Mutating a nanobody against a bacterial cyclophilin-like protein

The target was a bacterial cyclophilin-like domain-containing protein: MKIKISIEGGDVLTATMEDNSAARDFVSLLPITLEMNDFAGTEKAAGSLPKNLSTEDAPQGHKPEAGDLAHYAPWNNLAAFYKADKYAGGLVLLGRIDGDPSALDIAYSITVTIEQLN

The starting binder was a 124-residue nanobody: QVQLQESGGGLVQPGGSLRLSCAASGRTEGNYIMGWFRQAPGKGREFVASIDWNGGYADYTDSVKGRFTISRDNAKNTMYLQMNNLKPEDTATYYCARSEAPYLYRDEDDYPHWGQGTQVTVSS

Backbone model:
Amino acid sequence: MKIKISIEGGDVLTATMEDNSAARDFVSLLPITLEMNDFAGTEKAAGSLPKNLSTEDAPQGHKPEAGDLAHYAPWNNLAAFYKADKYAGGLVLLGRIDGDPSALDIAYSITVTIEQLN
Amino acid sequence: QVQLQESGGGLVQPGGSLRLSCAASGRTEGNYIMGWFRQAPGKGREFVASIDWNGGYADYTDSVKGRFTISRDNAKNTMYLQMNNLKPEDTATYYCARSEAPYLYRDEDDYPHWGQGTQVTVSS
């Protein structure tokens, strides 16, 4: 399953989604437009997705790598990592950006529109 | 500032159980993760468990998974560690810790606030 991430006024990225409950629930929300804030210099994050994602089949946590799309259930967020970070309990991998995530490495907030690729 | 005080440590035989408590006082409002670390003599402090601000999500180091349960009661500003099936290798000083970090991190450097520790000794 592939998705398209269109940065307002900027690049278009694609990502390949995982085959897990959280990823399927996320894809069911598409198309969606999100404001993503820079967080910790490693990720863009959008909080408070329109519905909770199921994490019942998820591992206990995940160590993010550059390009990972992840969900952190306590914040009900989407996190797009453009740099690696340390292992975090409760973090669930949703998918991976195809190729270079560096378009996200910007200090200011961005608006993205995410949609399923046909 | 927040103050953290552990209690509930003691001497127990292998296979026994203990329940540790960590009472928080001072600045207790807000969304904080909390955790337990332990330090055996002559070793570095190691991660044991952590819990999110509302108690819905927990993380455990592999060696305690299935034996230890972390929980919190936010009305009492208290975190707990239920330790079952204790083993000699669980012998350590146990510290509670608190962080404003966004995720359940395992690195002690992500926890700026620490208690003074409570001793757990597992010996026949």
């Amino acid at each position: 399953m592939k998705i398209k991430i269109s940065i307002e006024g900027g690049d278009v990225l694609t990502a390949t989604m995982e085959d897990n409950s959280a990823a399927r629930d996320f894809v069911s929300l598409l198309p969606i437009t999100l404001e993503m804030n820079d967080f910790a210099g490693t990720e863009k994050a959008a909080g408070s997705l329109p519905k909770n994602l199921s994490t019942e089949d998820a591992p206990q946590g995940h160590k993010p790598e550059a390009g990972d799309l992840a969900h952190y259930a306590p914040w009900n967020n989407l996190a797009a990592f453009y740099k690696a970070d340390k292992y975090a309990g409760g973090l669930v991998l949703l998918g991976r950006i195809d190729g270079d995530p560096s378009a996200l490495d910007i200090a200011y907030s961005i608006t993205v529109t995410i949609e399923q690729l046909n | 500032q927040v103050q953290l005080q552990e209690s509930g440590g003691g001497l127990v035989q292998p296979g026994g159980s203990l329940r540790l408590s960590c009472a928080a006082s001072g600045r207790t409002e807000g969304n904080y993760i909390m955790g337990w670390f332990r330090q055996a003599p002559g070793k570095g402090r190691e991660f044991v468990a952590s819990i999110d601000w509302n108690g819905g999500y927990a993380d455990y180091t592999d060696s305690v998974k299935g034996r230890f349960t972390i929980s919190r009661d936010n009305a009492k500003n208290t975190m707990y560690l239920q330790m079952n099936n204790l083993k000699p290798e669980d012998t350590a000083t146990y510290y509670c810790a608190r962080s404003e970090a966004p995720y359940l991190y395992r690195d002690e450097d992500d926890y700026p606030h620490w208690g003074q520790g409570t001793q757990v000794t597992v010996s026949s």

Residues are numbered sequentially along each chain, not by an antibody scheme. All structures and binding effects here were inferred by computation rather than observed.

The site combined strand residues of the target, including Phe39, Glu43 and Tyr72, with loops carrying Gln60, Ala73 to Trp75, and Asp85 to Gly90. The nanobody's CDR2 loop lay against target Gln60, Ala73 and Pro74, while CDR3 reached across the strands and along the Asp85 to Gly90 loop. Each variant was built on and compared with the reference, meaning the best design up to that point.

Our calculations indicated that Ala58Ser disfavored complex formation. This CDR2 alanine only grazed target Gln60, and the serine variant could not be placed reliably on the target, so the contacts left the loss unexplained.

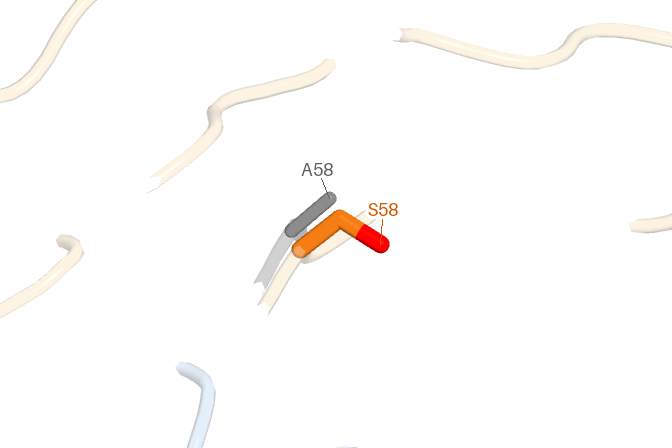
The binder's Ala58Ser mutation, with the old side chain gray and the new one orange; target residues, blue in close-ups, are too distant to be drawn here. Only one of the repeated predictions is pictured each time, with dashes for its possible hydrogen bonds; the text goes by what most predictions agree on, which may be fewer bonds.

The Leu104His change was predicted to hurt binding. In CDR3, Leu104 hydrogen-bonded through its backbone to target Tyr72 and Gly89 and rested against that glycine. No dependable structure emerged for the variant, but a rigid, polar ring may have fitted less well than leucine.

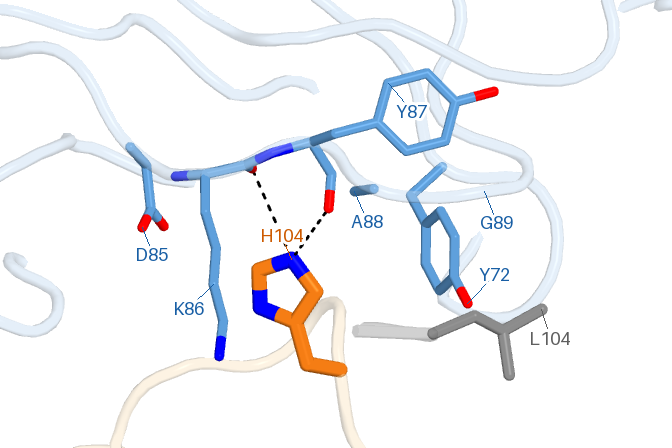
Leu104His with target Tyr72 and Asp85 to Gly89.

For Tyr105Leu, the computed call was that binding stayed about level. The CDR3 tyrosine had lain against target Lys86 and Ala88, whereas leucine just brushed Tyr87. Shifts elsewhere, including a new hydrogen bond from binder Arg106 to target Tyr87, may have compensated. The reference kept its tyrosine.

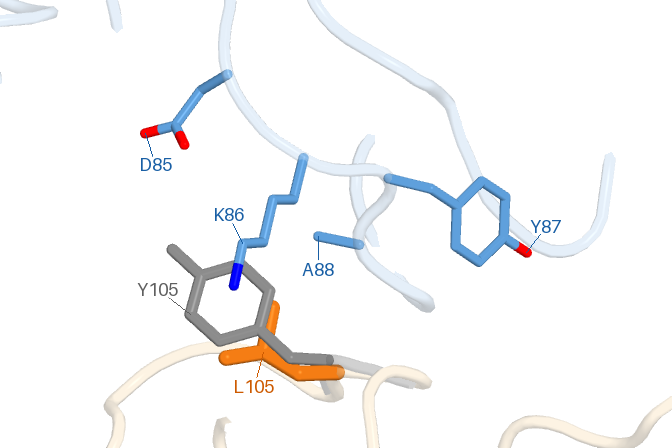
Tyr105Leu with target Asp85, Lys86, Tyr87 and Ala88.

The Tyr105Asp variant was modelled to bind far less strongly than the reference. Its position on the target was uncertain, but aspartate offered little surface to cover target Lys86 and Ala88, and its charge may have been repelled by nearby Asp85.

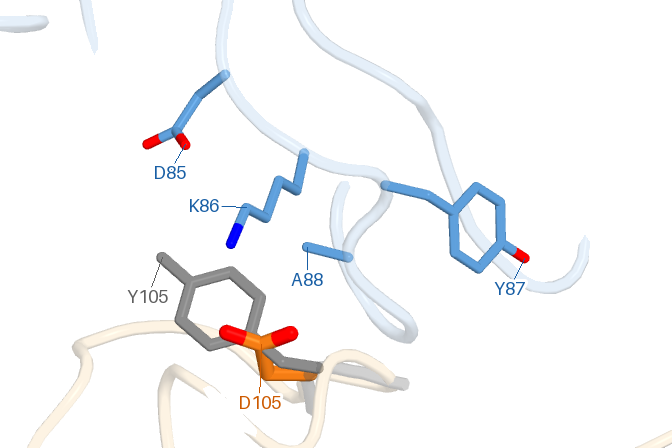
Tyr105Asp beside the target loop from Asp85 to Ala88.

The Pro102Asn/Leu104Asp variant was expected to lose a great deal of affinity. These CDR3 residues had supplied nonpolar contact with target Phe39 and Gly89, respectively. Polar replacements plausibly suited those surfaces poorly, though no trustworthy complex was obtained and the two effects could not be separated.

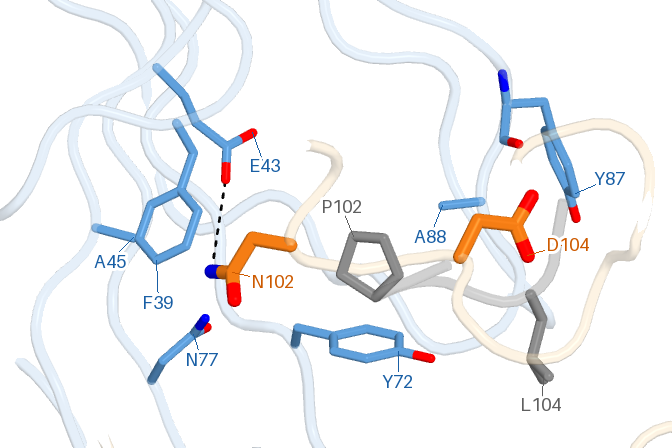
Pro102Asn/Leu104Asp with target residues including Phe39, Glu43, Tyr72 and Ala88.

With Asp59Asn, the modelled interface bound far worse. Asp59 in CDR2 had hydrogen-bonded to target Gln60 and touched Gly89. Asparagine is nearly the same size, so the lost charge or the swap of an acceptor oxygen for a donor group may have mattered, but there was no reliable structure to check.

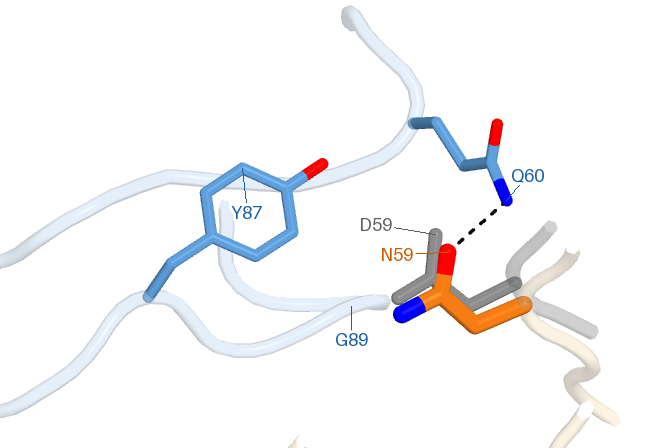
Asp59Asn with target Gln60, Tyr87 and Gly89.

The calculations indicated that Asp52Tyr favored complex formation. The CDR2 aspartate had simply leaned on target Pro74. Tyrosine kept that contact and reached far enough to hydrogen-bond to target Tyr72, and its aromatic ring was probably a better partner for proline. Elsewhere, binder Arg106 gained a hydrogen bond to target Tyr87, while binder Tyr60 lost its backbone bond to target Gln60. This variant became the reference.

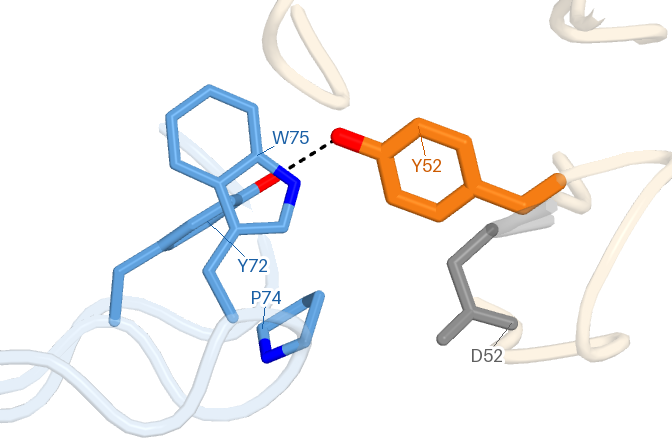
Asp52Tyr with target Tyr72, Pro74 and Trp75.

The Tyr103Asp/Asp107Ser change was predicted to hurt binding badly. In CDR3, Tyr103 had nestled against target Phe39 and Tyr72 and hydrogen-bonded to Glu43, while Asp107 scarcely met target Lys86. Trading the ring for a negative charge near Glu43 seemed the likelier cause, although neither mutation was tested alone and the variant had no convincing placement.

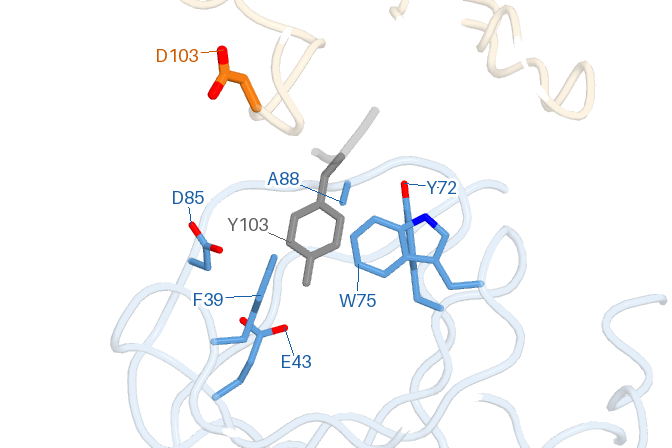
Tyr103Asp, overlaid on the earlier design's pose, with target residues including Phe39, Glu43 and Tyr72.

The computed call for Tyr105Asp/Asp107Gln was that binding fell sharply. Tyr105 had rested on target Lys86, which Asp107 only skimmed. The new complex could not be modelled with confidence, but the result echoed that of Tyr105Asp alone and so said little about the glutamine.

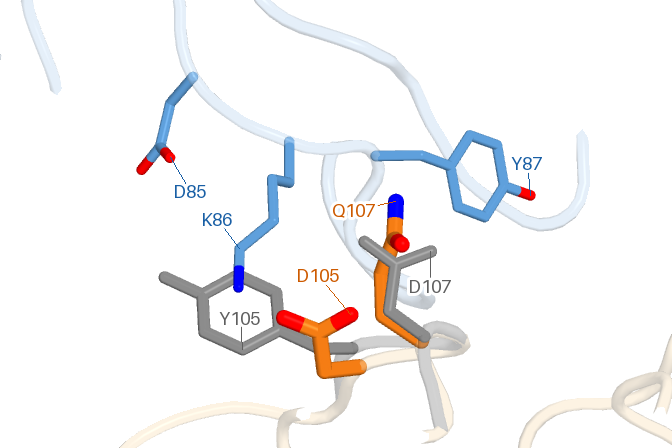
Tyr105Asp/Asp107Gln, overlaid on the earlier design's pose, with target Asp85, Lys86 and Tyr87.

The Pro102Ile variant was predicted to bind more strongly than the reference. Both residues sat against target Phe39, but binder Tyr60 recovered its backbone hydrogen bond to target Gln60, and binder Tyr105 again met target Ala88. Removing proline's backbone constraint may have let the binder settle while preserving a nonpolar contact. The mutation was carried forward.

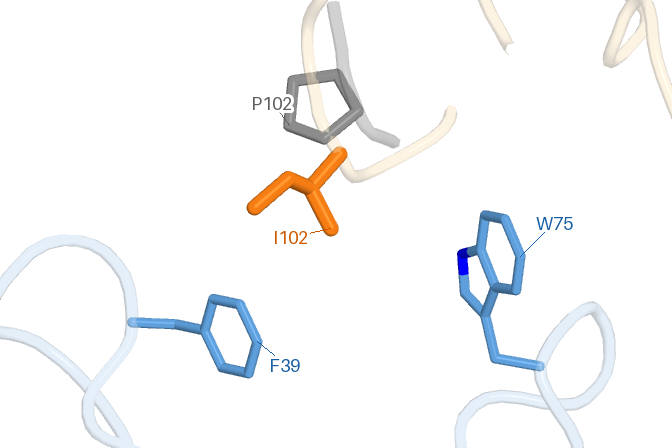
Pro102Ile with target Phe39 and Trp75.

The Ile102Tyr/Asp107Gln variant was expected to gain affinity. Where isoleucine had touched only target Phe39, tyrosine engaged the aromatic cluster of Phe39, Tyr72 and Trp75 and hydrogen-bonded to Asn77. Binder Asn31 also came against target Trp75, and binder Tyr105 against target Asp85. Gln107, like the aspartate before it, hardly reached target Lys86. The contacts pointed toward the tyrosine, but the paired change left the credit unassigned. Both mutations entered the reference.

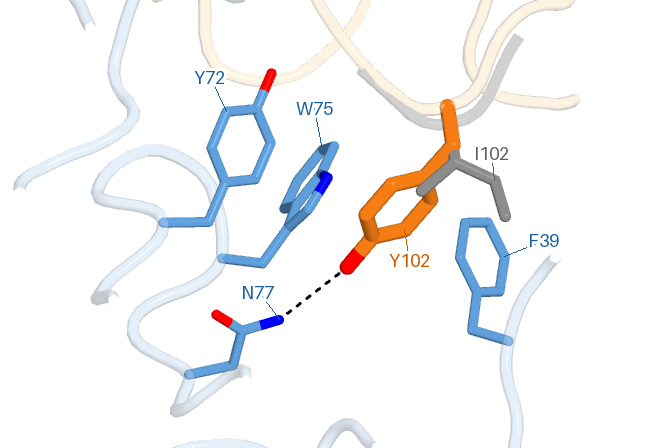
Ile102Tyr with target Phe39, Tyr72, Trp75 and Asn77.

With Tyr102Arg, the modelled interface bound about as well as before. Arginine stayed against target Phe39 and gave up the contacts with Tyr72, Trp75 and Asn77, but formed a salt bridge to Glu43 that may have made up the difference. The reference retained Tyr102.

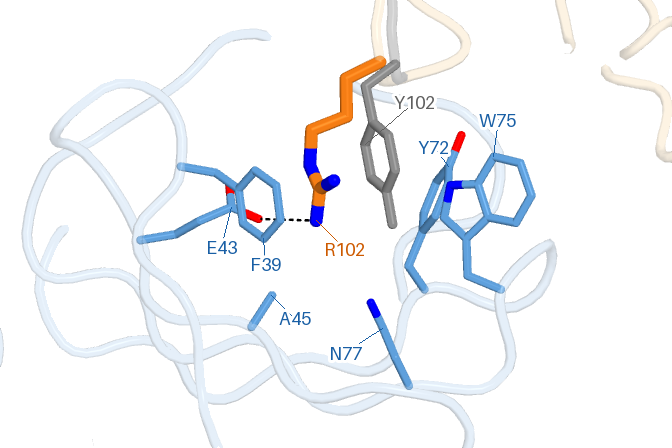
Tyr102Arg with target residues including Phe39, Glu43, Trp75 and Asn77.

Our calculations indicated that Tyr102Lys disfavored complex formation. Lysine kept only the contact with target Phe39, making neither tyrosine's wider interactions nor arginine's salt bridge. A positive charge alone was apparently not enough.

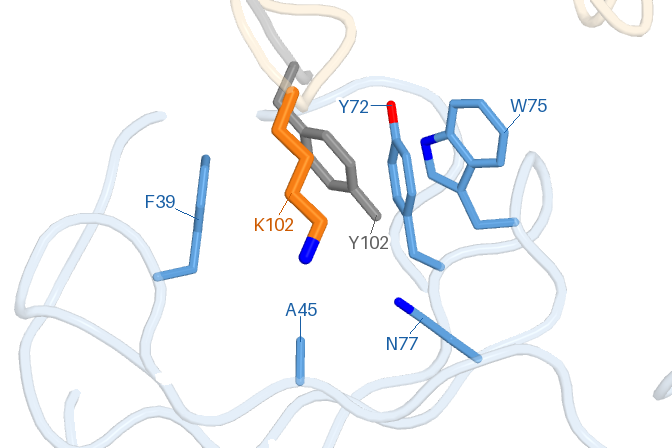
Tyr102Lys with target Phe39, Ala45, Tyr72, Trp75 and Asn77.

The Arg106Tyr change was predicted to hurt binding severely. This CDR3 arginine had lain along target Tyr87 and hydrogen-bonded to it. A stiff ring perhaps could not do both jobs as the long, flexible side chain had, though the variant's binding geometry remained unresolved.

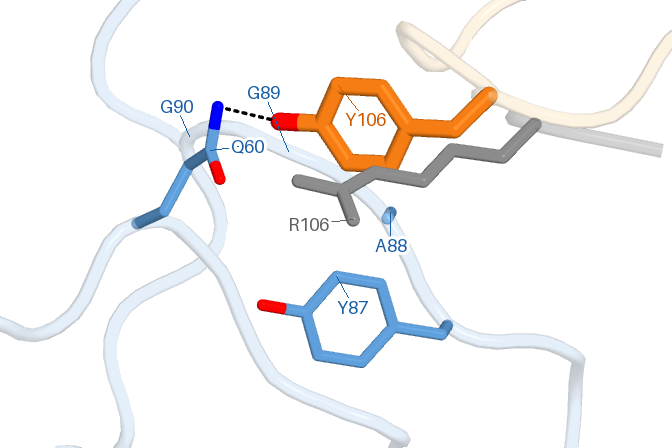
Arg106Tyr with target Gln60 and Tyr87 to Gly90.

For Leu104Asn, the computed call was a steep drop in binding. The backbone hydrogen bonds to target Tyr72 and Gly89 survived, but the packing against Gly89 disappeared. Together with the histidine result, this suggested that leucine's nonpolar side chain contributed something the backbone bonds could not replace.

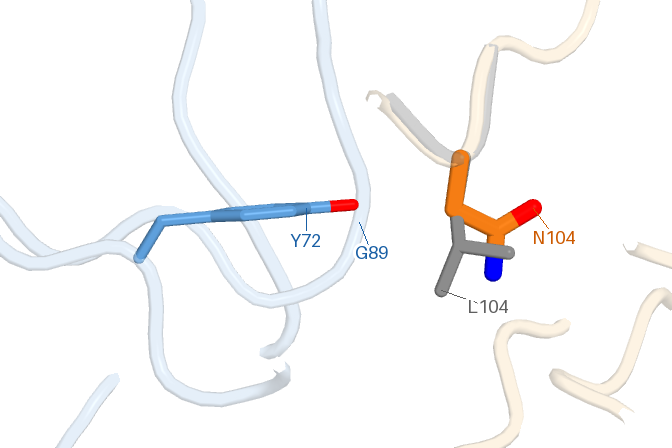
Leu104Asn with target Tyr72 and Gly89.

The Tyr105Trp variant was modelled to bind far less strongly than the reference. Tryptophan still covered target Lys86 and Ala88 and added Tyr87, but lost the contact and hydrogen bond that tyrosine now made with Asp85. Since leucine had been tolerated in the starting design without that bond, tryptophan's bulk may also have been at fault.

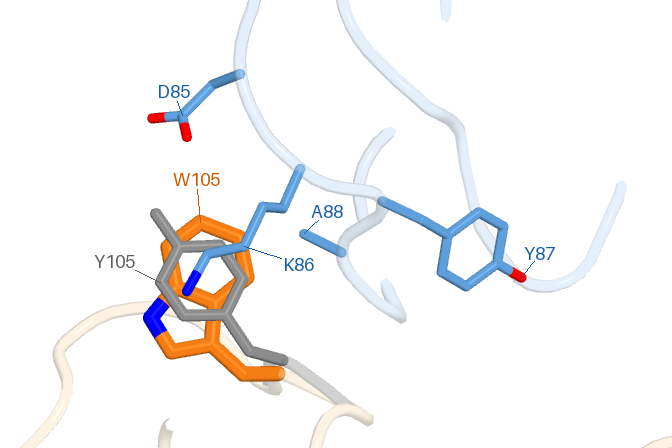
Tyr105Trp with target Asp85, Lys86, Tyr87 and Ala88.

The best design overall carried Asp52Tyr/Pro102Tyr/Asp107Gln relative to the start. It was predicted to bind far better than the starting nanobody, with a confidently modelled interface. Its sequence was: QVQLQESGGGLVQPGGSLRLSCAASGRTEGNYIMGWFRQAPGKGREFVASIYWNGGYADYTDSVKGRFTISRDNAKNTMYLQMNNLKPEDTATYYCARSEAYYLYRQEDDYPHWGQGTQVTVSS

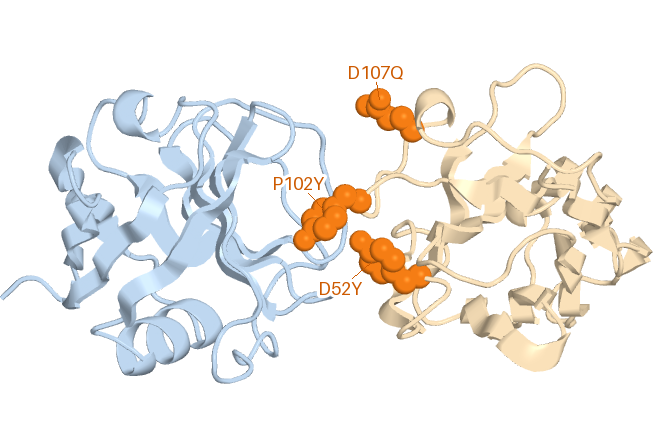
The final complex, with the target pale blue, the binder pale orange and the side chains that differ from the start as orange spheres.

Against this target, the predictions favored aromatic side chains that combined packing with a hydrogen bond. Tyrosine at binder position 52 covered target Pro74 and bonded to Tyr72, while tyrosine at 102 met the target's aromatic cluster and bonded to Asn77. Arginine, paired with target Glu43, was a comparable option at 102, whereas lysine fell short.

The predictions also favored keeping the central stretch of CDR3: a nonpolar leucine at 104 against target Gly89, tyrosine at 105 along Asp85 to Ala88, and arginine at 106 on Tyr87. Leucine served about equally at 105 in the starting design, and the case for Tyr103, bonded to target Glu43, rested on its contacts and a double mutation. In CDR2, aspartate was preferred at 59, facing target Gln60, and alanine at 58. The changes to avoid were polar residues at 104, aspartate or tryptophan at 105, tyrosine at 106, asparagine at 59, serine at 58 and, probably, a negative charge at 103.